# Shaping a Helical Minibinder for Phosphoglycolate Phosphatase

Target, phosphoglycolate phosphatase from Acidobacteriota: MTPVRIMLFDLDGTLIDSLTDIATSVNRMLAELDRPAVDESAVARFVGDGVRVLVYRALTATEPAHRPPDDNLHADGLALMRKHYSHQMLAATRLYPGVSETLQHFGNKPKAIVTSKETEFTRTIINHLGIAHHFECVVGGDTIPERKPDPRPVLEAIIQLGGSPDEAVMIGDSENDIAAGSRAGARTCGVTYGFRSAEQLKLAAPDFTIDQFASLTTLFE

Starting binder, 63 residues: MRAFEKFLESVADYLAPVAKHFRNNGGKPPSDEELELIEEQLDNLYDRYVIDLMEEEEEEEAA

Backbone model:
């Protein structure tokens, strides 16, 4: 087993299965803007770079010529997305199997969330799902200007947890997580059950890959 | 200009492990499916650049 002291987790597609609530909110935004709905698989491809990019992608994909939205339309969509998601985010969102038990198994290790999701939404969800007490800090999409795959969000979490990159593992479901972790000098673990395919993760060259969250207990410590 | 530099760094950082993967995979060329995944990720990085540029302009206007 590989010794690690610090564990860093992505949220969407890693700890929480949030796709249905995100997709419902996107489609409510689109309906208000007289746009056709998108399916959940399309929304999964839009997620991972924060809500501003998510709205940009959804509006581009539903424009007949696939032209990007102008600033006014993007601002309108962003406001609607935030509004609908604030009411929707707790409806269907659940922990992936084994998350609660596995976080408890590593109860003596400093843990943080490093997510592109806005911090207020992140804290609301993890409180509701009963896992907030496992995390000493949250680096959300609005905590610092830099976002994954930039290494700074990972480095920020490591600094707040009082460690160094060689003691840390970044665990996530997308190429952004693997790139951010690797560039920070941390070990990287990809999860295949999230929003990206196993093939997409392989291209990012993670140090470890798991198909269920509980497998962390067989890899580390 | 910060946004454009971040975009270029993102592309380079994404492509480096991709190239290593194919060198280490017996030198086999990518499948059509793998090429589609690479193209999709490059499009995703461009989307991020567009939003990073918008945010950079907002910061300059606020300063």
């Amino acid at each position: 087993m590989t010794p690690v002291r610090i564990m860093l987790f992505d949220l969407d597609g890693t700890l929480i299965d949030s796709l249905t609530d995100i997709a419902t909110s996107v489609n409510r935004m689109l309906a208000e803007l007289d746009r056709p709905a998108v399916d959940e698989s399309a929304v999964a491809r839009f997620v991972g770079d924060g809500v501003r990019v998510l709205v940009y992608r959804a509006l581009t994909a539903t424009e007949p010529a696939h032209r990007p939205p102008d600033d006014n339309l993007h601002a309108d969509g962003l406001a609607l997305m935030r509004k609908h998601y604030s009411h929707q985010m707790l409806a269907a969102t659940r922990l992936y199997p084994g998350v609660s038990e596995t976080l408890q198994h590593f109860g003596n290790k400093p843990k943080a969330i490093v997510t592109s999701k806005e911090t207020e939404f992140t804290r609301t969800i993890i409180n509701h799902l009963g896992i907030a007490h496992h995390f000493e800090c949250v680096v959300g999409g609005d905590t610092i200007p830099e976002r994954k795959p930039d290494p700074r969000p990972v480095l920020e979490a490591i600094i707040q947890l009082g460690g160094s990159p060689d003691e840390a593992v970044m665990i996530g479901d997308s190429e952004n997580d693997i790139a951010a972790g690797s560039r920070a000098g941390a070990r990287t673990c990809g999860v295949t059950y999230g929003f990206r395919s196993a093939e997409q993760l392989k291209l990012a060259a993670p140090d470890f890959t798991i198909d269920q969250f509980a497998s962390l207990t067989t890899l580390f410590e | 200009m910060r946004a454009f530099e971040k975009f270029l760094e993102s592309v380079a950082d994404y492509l480096a492990p991709v190239a290593k993967h194919f060198r280490n995979n017996g030198g086999k060329p990518p499948s059509d499916e793998e090429l589609e995944l690479i193209e999709e990720q490059l499009d995703n990085l461009y989307d991020r650049y567009v939003i990073d540029l918008m945010e950079e302009e907002e910061e300059e206007e606020a300063a």

The target site includes a helical stretch bearing Arg52, Val53, Tyr56 and Arg57, a loop from Arg147 to Asp150, a helix from Glu175 to Arg183, and a patch around Leu203. The binder meets it with two helices, helix 2 supplying most of the starting contacts.

All structures and outcomes here are computed predictions, not laboratory measurements. Each trial mutates the running best, initially the starting binder, and is compared with it.

## Along helix 2 and its neighbors

Problem 1. What does Val18Ile/Asp47Gly/Asp52Glu do to the starting binder?

Solution. Predicted affinity falls, and the trial is dropped. In helix 2, Asp47 lies against target Tyr56 and forms a salt bridge with Arg57. Glycine loses the bridge and most of the packing, and generally destabilizes helices, so it is the likeliest culprit. Positions 18 and 52 only graze the target before and after.

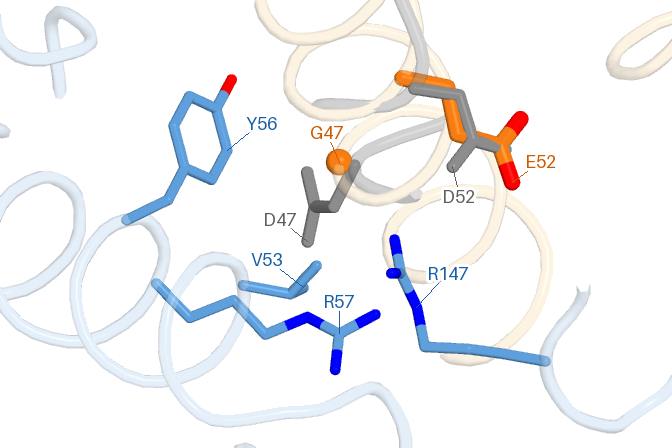
Asp47Gly and Asp52Glu near target Val53, Tyr56, Arg57 and Arg147, with old side chains gray, new ones orange and target residues blue. Each close-up shows one of several predicted models, with close polar atoms joined by dashes; only those that persist from model to model count as bonds in the text.

Problem 2. How does Pro17Tyr/Leu37Asn fare?

Solution. It is disfavored by the calculation. Tyr17 in helix 1 gains hydrogen bonds to the backbone of target Leu203 and Ala204. However, Leu37 in helix 2 rests on target Glu199, Gln200 and Leu203, while the more polar asparagine keeps only Gln200. That lost packing may outweigh the gain.

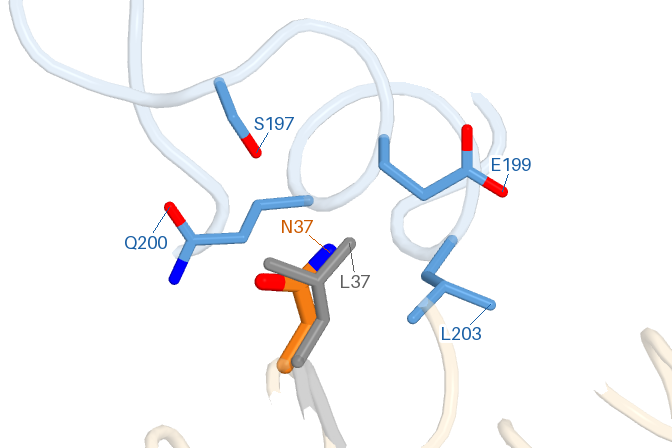
Leu37Asn beside target Glu199, Gln200 and Leu203.

Problem 3. What follows from Glu40Asp/Glu55Leu, both in helix 2?

Solution. This variant is expected to be a weaker binder. Leu55 still lies against target Arg52 but cannot replace glutamate's salt bridges to Arg52 and Arg147, and binder Glu58 loses its bridge too. Position 40 has little contact to lose, which points to the missing charge at 55.

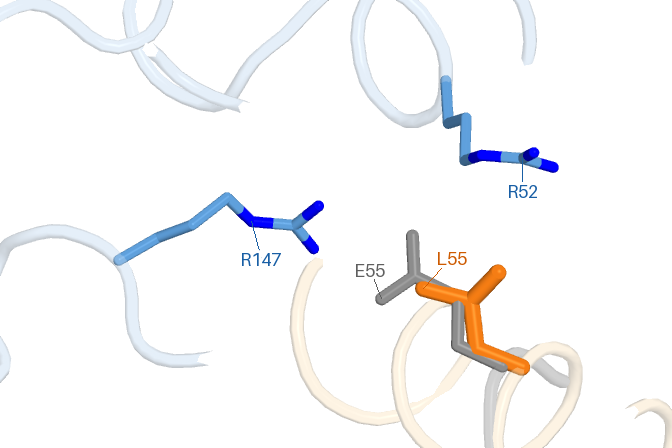
Glu55Leu with target Arg52 and Arg147.

## Around target Arg183, Arg147 and Pro149

Problem 4. What is the effect of Asp13Phe/Met54Gln?

Solution. Predicted affinity rises, and this becomes the running best. In helix 1, Asp13 pairs with target Arg183, whereas phenylalanine spreads across Ala179, Ser182 and Arg183, and binder Glu9 takes up a salt bridge to the arginine. Gln54 in helix 2 loosens methionine's contact with target His74. The broader packing at 13 is a plausible cause, though neither mutation is tested alone.

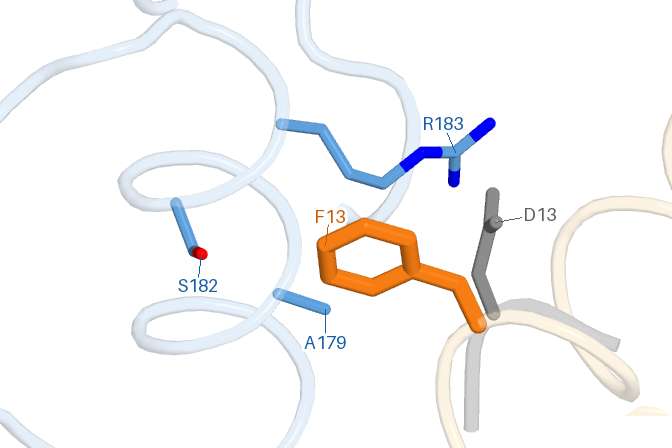
Asp13Phe against target Ala179, Ser182 and Arg183.

Problem 5. Does Ser10Thr/Glu34Met change the prediction?

Solution. Predicted affinity is about level, so the running best stays. Thr10 turns serine's glancing contacts into packing on target Pro149 and a hydrogen bond to Arg183, while Met34 settles onto target Leu203. Loss of the binder's Glu9 salt bridge may offset these gains.

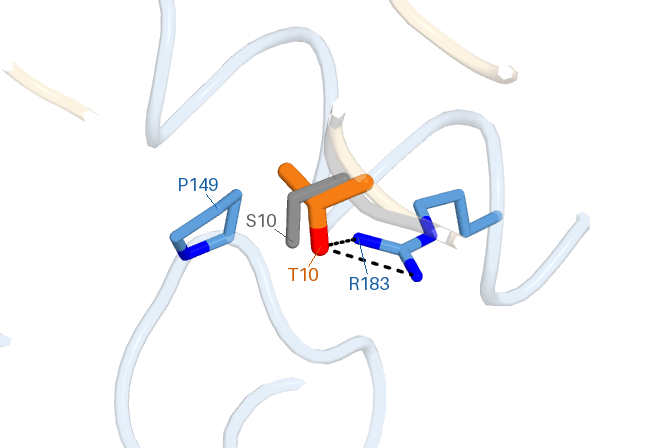
Ser10Thr near target Pro149 and Arg183.

Problem 6. What about Glu40Val/Glu55Tyr?

Solution. The pair is predicted to be harmful and is discarded. Val40 gives up contact with target Arg45. Tyr55 lies against target Arg52 and Arg147 but forms neither salt bridge. As with leucine, packing seems a poor substitute for negative charge here, although both trials also alter position 40.

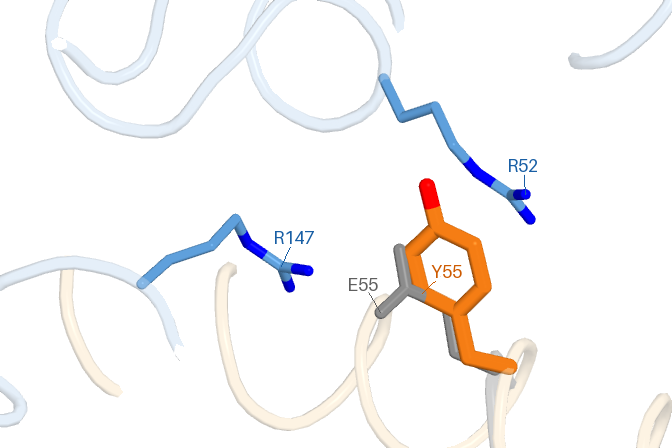
Glu55Tyr with target Arg52 and Arg147.

Problem 7. How is Tyr14Phe/Leu45Val judged?

Solution. It is predicted to be harmless but brings no gain, and is not kept. Tyr14 only brushes target Glu175 and Leu203, and Leu45 brushes Pro149. Their smaller replacements make no steady contact, suggesting that those light touches contribute little.

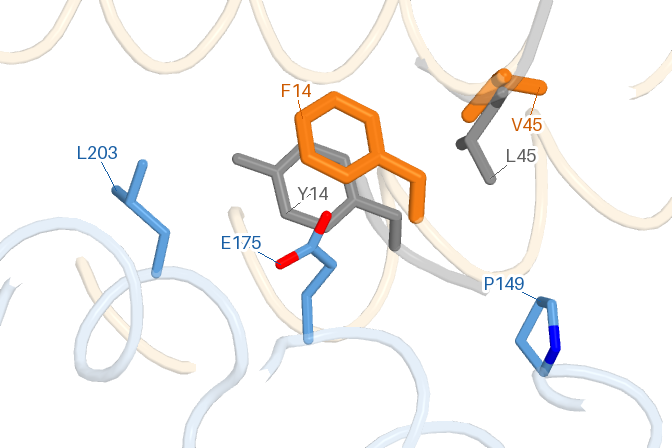
Tyr14Phe and Leu45Val near target Pro149, Glu175 and Leu203.

Problem 8. Where does His21Gln/Arg48Trp lead?

Solution. Predicted affinity is lower. Gln21 in helix 1 leaves histidine's place on target Lys202 and Leu203 for Ala205. Trp48 in helix 2 contacts target Asp49, Val53 and Arg147, but loses arginine's salt bridge to Asp49 and hydrogen bond to the Lys148 backbone. Binder Glu9, Glu55 and Glu58 each lose a salt bridge, perhaps because the bulky ring shifts the fit.

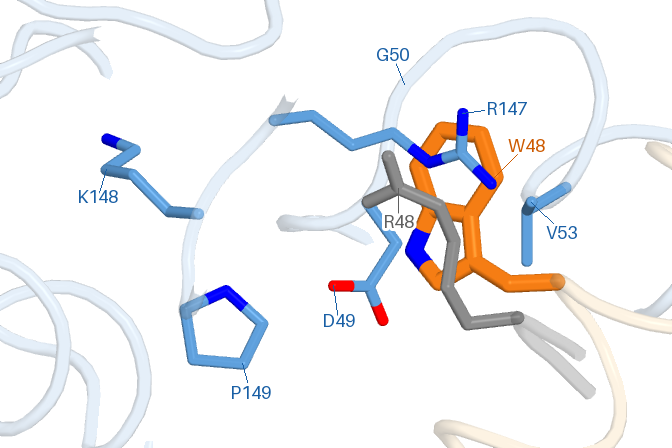
Arg48Trp among target Asp49, Val53, Arg147, Lys148 and Pro149.

Problem 9. What happens with Ser10Asn/Arg48Met/Ile51Val?

Solution. The calculation favors it, and all three mutations carry forward. Met48 also gives up the salt bridge, but fits against target Asp49, Val53, Arg147 and Pro149 without placing a positive charge beside Arg147. Asn10 gains packing on target Pro149 and a hydrogen bond to Arg183, and Val51 keeps isoleucine's contacts with target Arg52, Val53 and Tyr56. Relief of charge repulsion may contribute, but the credit cannot be divided.

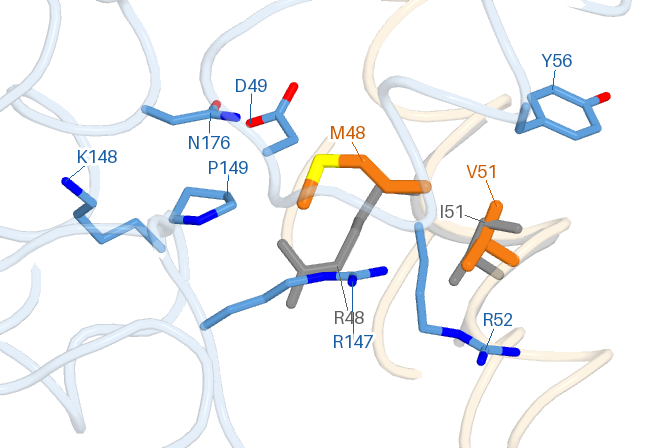
Arg48Met and Ile51Val near target Asp49, Arg52, Tyr56, Arg147 and Pro149.

## The Leu203 patch and the helix 1 face

Problem 10. How does Pro17Ala/His21Tyr compare?

Solution. It is expected to be a stronger binder and becomes the running best. Ala17 sits on target Ala204, which proline only grazes, and alanine generally suits a helix better. Tyr21 keeps histidine's partners, target Lys202 and Leu203, with a larger ring. Binder Ile38 also comes to rest on Leu203. Either mutation could be responsible.

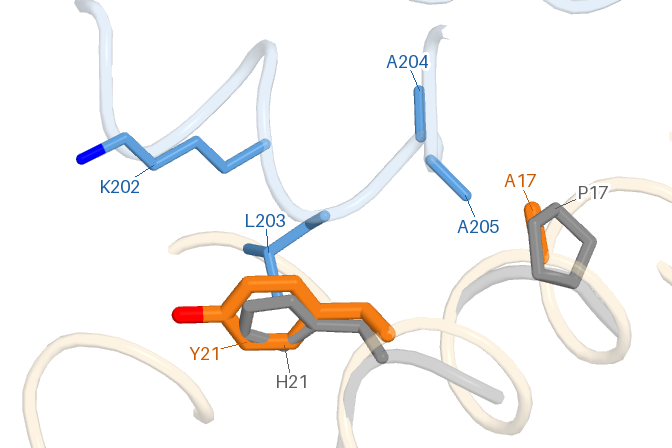
Pro17Ala and His21Tyr beside target Lys202, Leu203, Ala204 and Ala205.

Problem 11. What does Phe13His/Glu40Arg do?

Solution. Predicted affinity holds steady, and the running best stands. His13 keeps target Ala179 and Arg183 but loses Ser182, so a smaller ring seems adequate. Arg40 lies against target Arg45, which glutamate only skims here, with no evident net cost from the like charges.

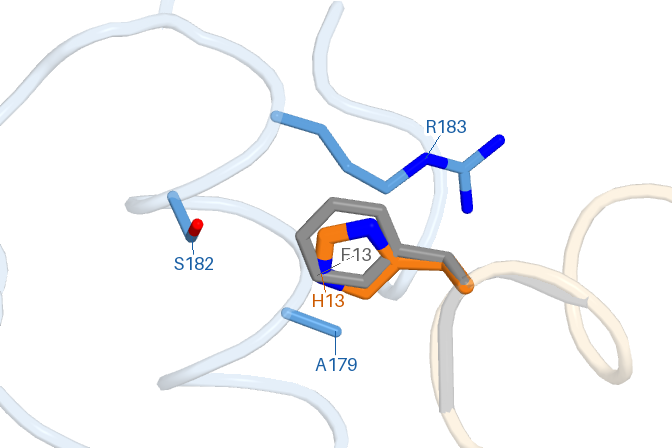
Phe13His against target Ala179, Ser182 and Arg183.

Problem 12. What comes of Tyr21Phe/Glu40Met/Asp52Asn?

Solution. The calculation is indifferent, and nothing carries forward. Phe21 retains target Lys202 and Leu203, suggesting that tyrosine's hydroxyl is dispensable. Position 40 stays marginal, and Asn52 loses aspartate's salt bridge to target Arg147 with no apparent penalty.

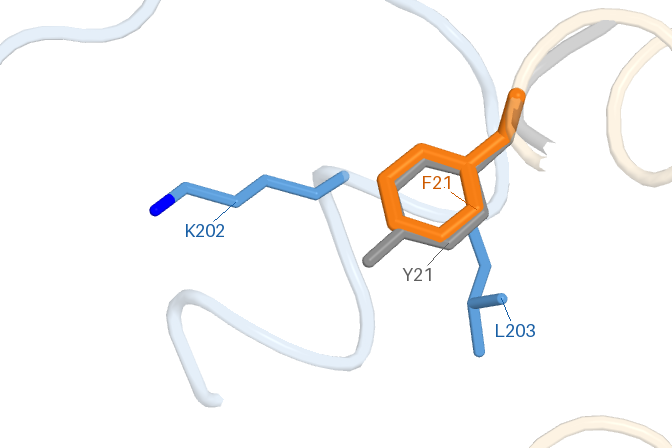
Tyr21Phe with target Lys202 and Leu203.

Problem 13. Does Asn10Asp/Asp52Phe alter the picture?

Solution. Predicted affinity is essentially unchanged, so the running best remains. Asp10 stays on target Pro149 and turns the hydrogen bond with Arg183 into a salt bridge. Phe52 loses the bridge to target Arg147. The effects may cancel, or both may be small.

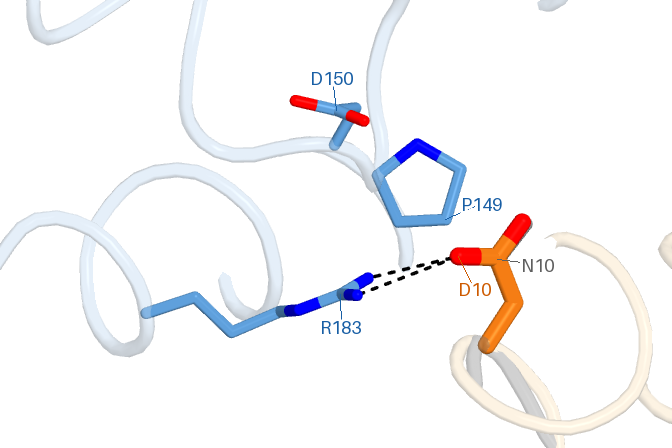
Asn10Asp near target Pro149, Asp150 and Arg183.

Problem 14. What is predicted for Lys6Tyr/Val18Ile/Ile38Arg?

Solution. Predicted affinity falls sharply. Tyr6 gains a hydrogen bond to target Glu146, where lysine has no steady contact. But Ile18 loses valine's backbone hydrogen bond to target Leu203, and Arg38 puts a charge against that leucine in place of isoleucine. Binder Phe13, Ala17 and Tyr21 each lose a contact, suggesting that helix 1 is displaced. No single mutation can be blamed.

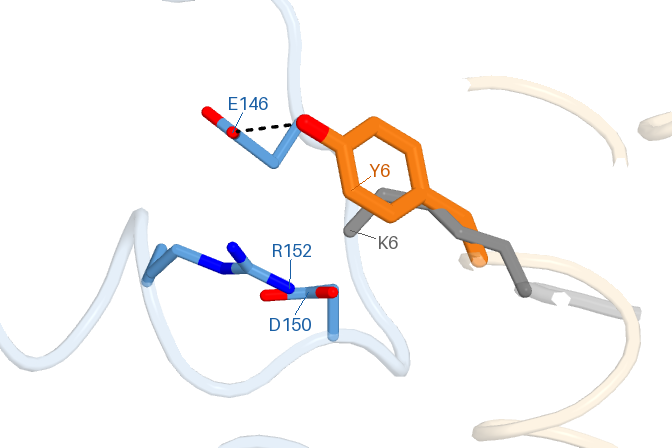
Lys6Tyr near target Glu146, Asp150 and Arg152.

## Helix 2 from Leu203 to Asp49

Problem 15. How does Glu34Asp/Leu37Arg/Asn44His fare?

Solution. It is predicted to be neutral and is not adopted. Arg37 keeps all of leucine's partners, target Glu199, Gln200 and Leu203, probably through the long hydrocarbon stem that asparagine lacks. His44 keeps target Arg57 and adds hydrogen bonds to Arg196 and the Arg45 backbone, without net benefit. Position 34 remains peripheral.

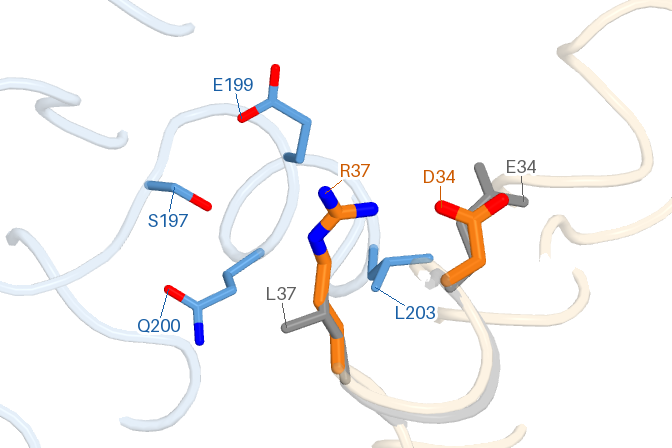
Leu37Arg and Glu34Asp near target Glu199, Gln200 and Leu203.

Problem 16. What results from Tyr21Ile/Gln41Lys?

Solution. The calculation disfavors it. Ile21 still touches target Lys202 and Leu203 and adds Ala205. Lys41 preserves glutamine's hydrogen bond to target Asn176 and adds a salt bridge to Glu175. These contacts do not explain the decline, though the missing ring at 21, or lost packing by binder Ile38 and Leu45, may matter.

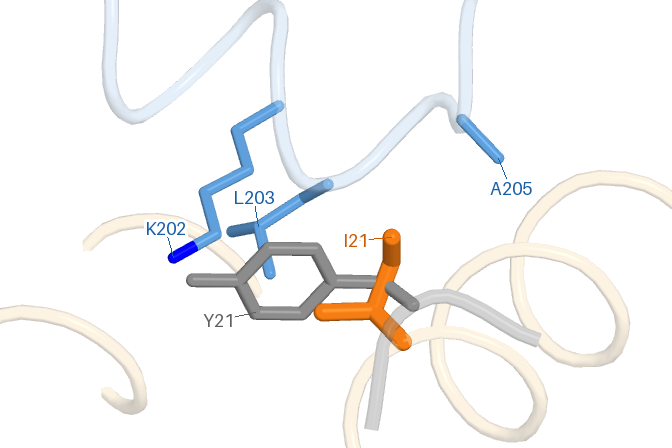
Tyr21Ile beside target Lys202, Leu203 and Ala205.

Problem 17. What does Phe13His/Met48Gln yield?

Solution. Predicted affinity is about the same, and the running best is retained. His13 again keeps target Ala179 and Arg183. Gln48 only skims target Asp49, Val53 and Pro149, where methionine packs. A slender, uncharged side chain may therefore matter more here than tight hydrophobic contact.

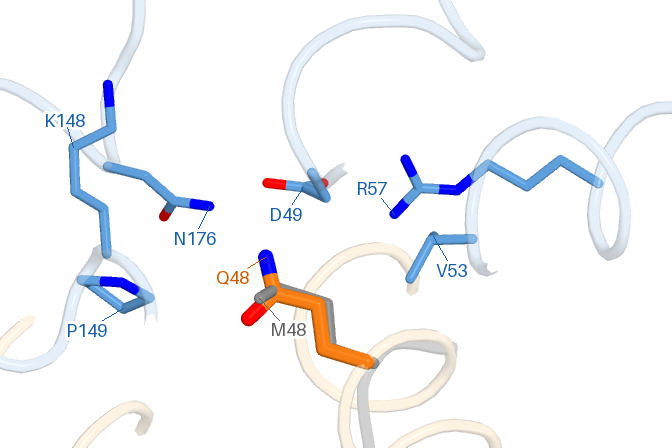
Met48Gln among target Asp49, Val53, Lys148, Pro149 and Asn176.

## The whole interface

The overall best comes from trial 10 and carries Ser10Asn/Asp13Phe/Pro17Ala/His21Tyr/Arg48Met/Ile51Val/Met54Gln. Its predicted affinity is far higher than the starting binder's, and its interface is modelled with confidence.

Final binder: MRAFEKFLENVAFYLAAVAKYFRNNGGKPPSDEELELIEEQLDNLYDMYVVDLQEEEEEEEAA

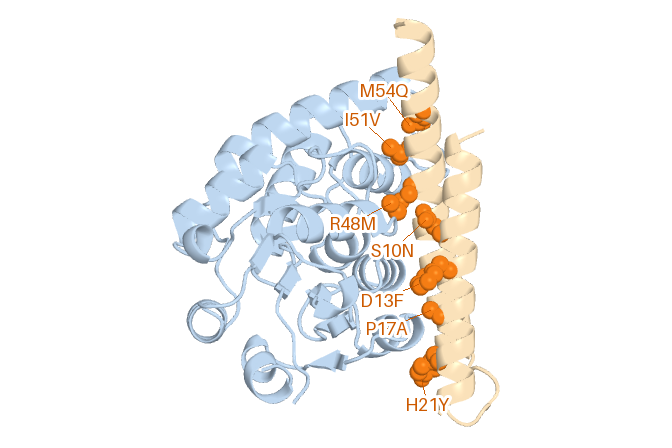
The final complex, with the target pale blue, the binder pale orange and side chains that differ from the start as orange spheres.

Because the mutations come in groups, preferences at single positions are inferences. On binder helix 1, the predictions favor a ring at 13 over target Ala179 and Arg183, and tyrosine or phenylalanine at 21 against target Lys202 and Leu203. They also favor alanine at 17 and accept a small hydrogen-bonding residue at 10, facing target Arg183.

On binder helix 2, they favor leucine or arginine at 37 to cover the Leu203 patch, and methionine or glutamine at 48 near target Asp49 and Pro149. Valine at 51 suffices for target Val53 and Tyr56. Acidic residues are preferred at 47, facing target Arg57, and at 55, facing Arg52 and Arg147, while position 52 appears more forgiving.

The predictions argue against removing the charge at 47 or 55, and against asparagine at 37, tryptophan at 48 or a nonaromatic residue at 21. They also counsel caution with Val18Ile, which appears only in disfavored variants, and especially with its combination with Lys6Tyr and Ile38Arg.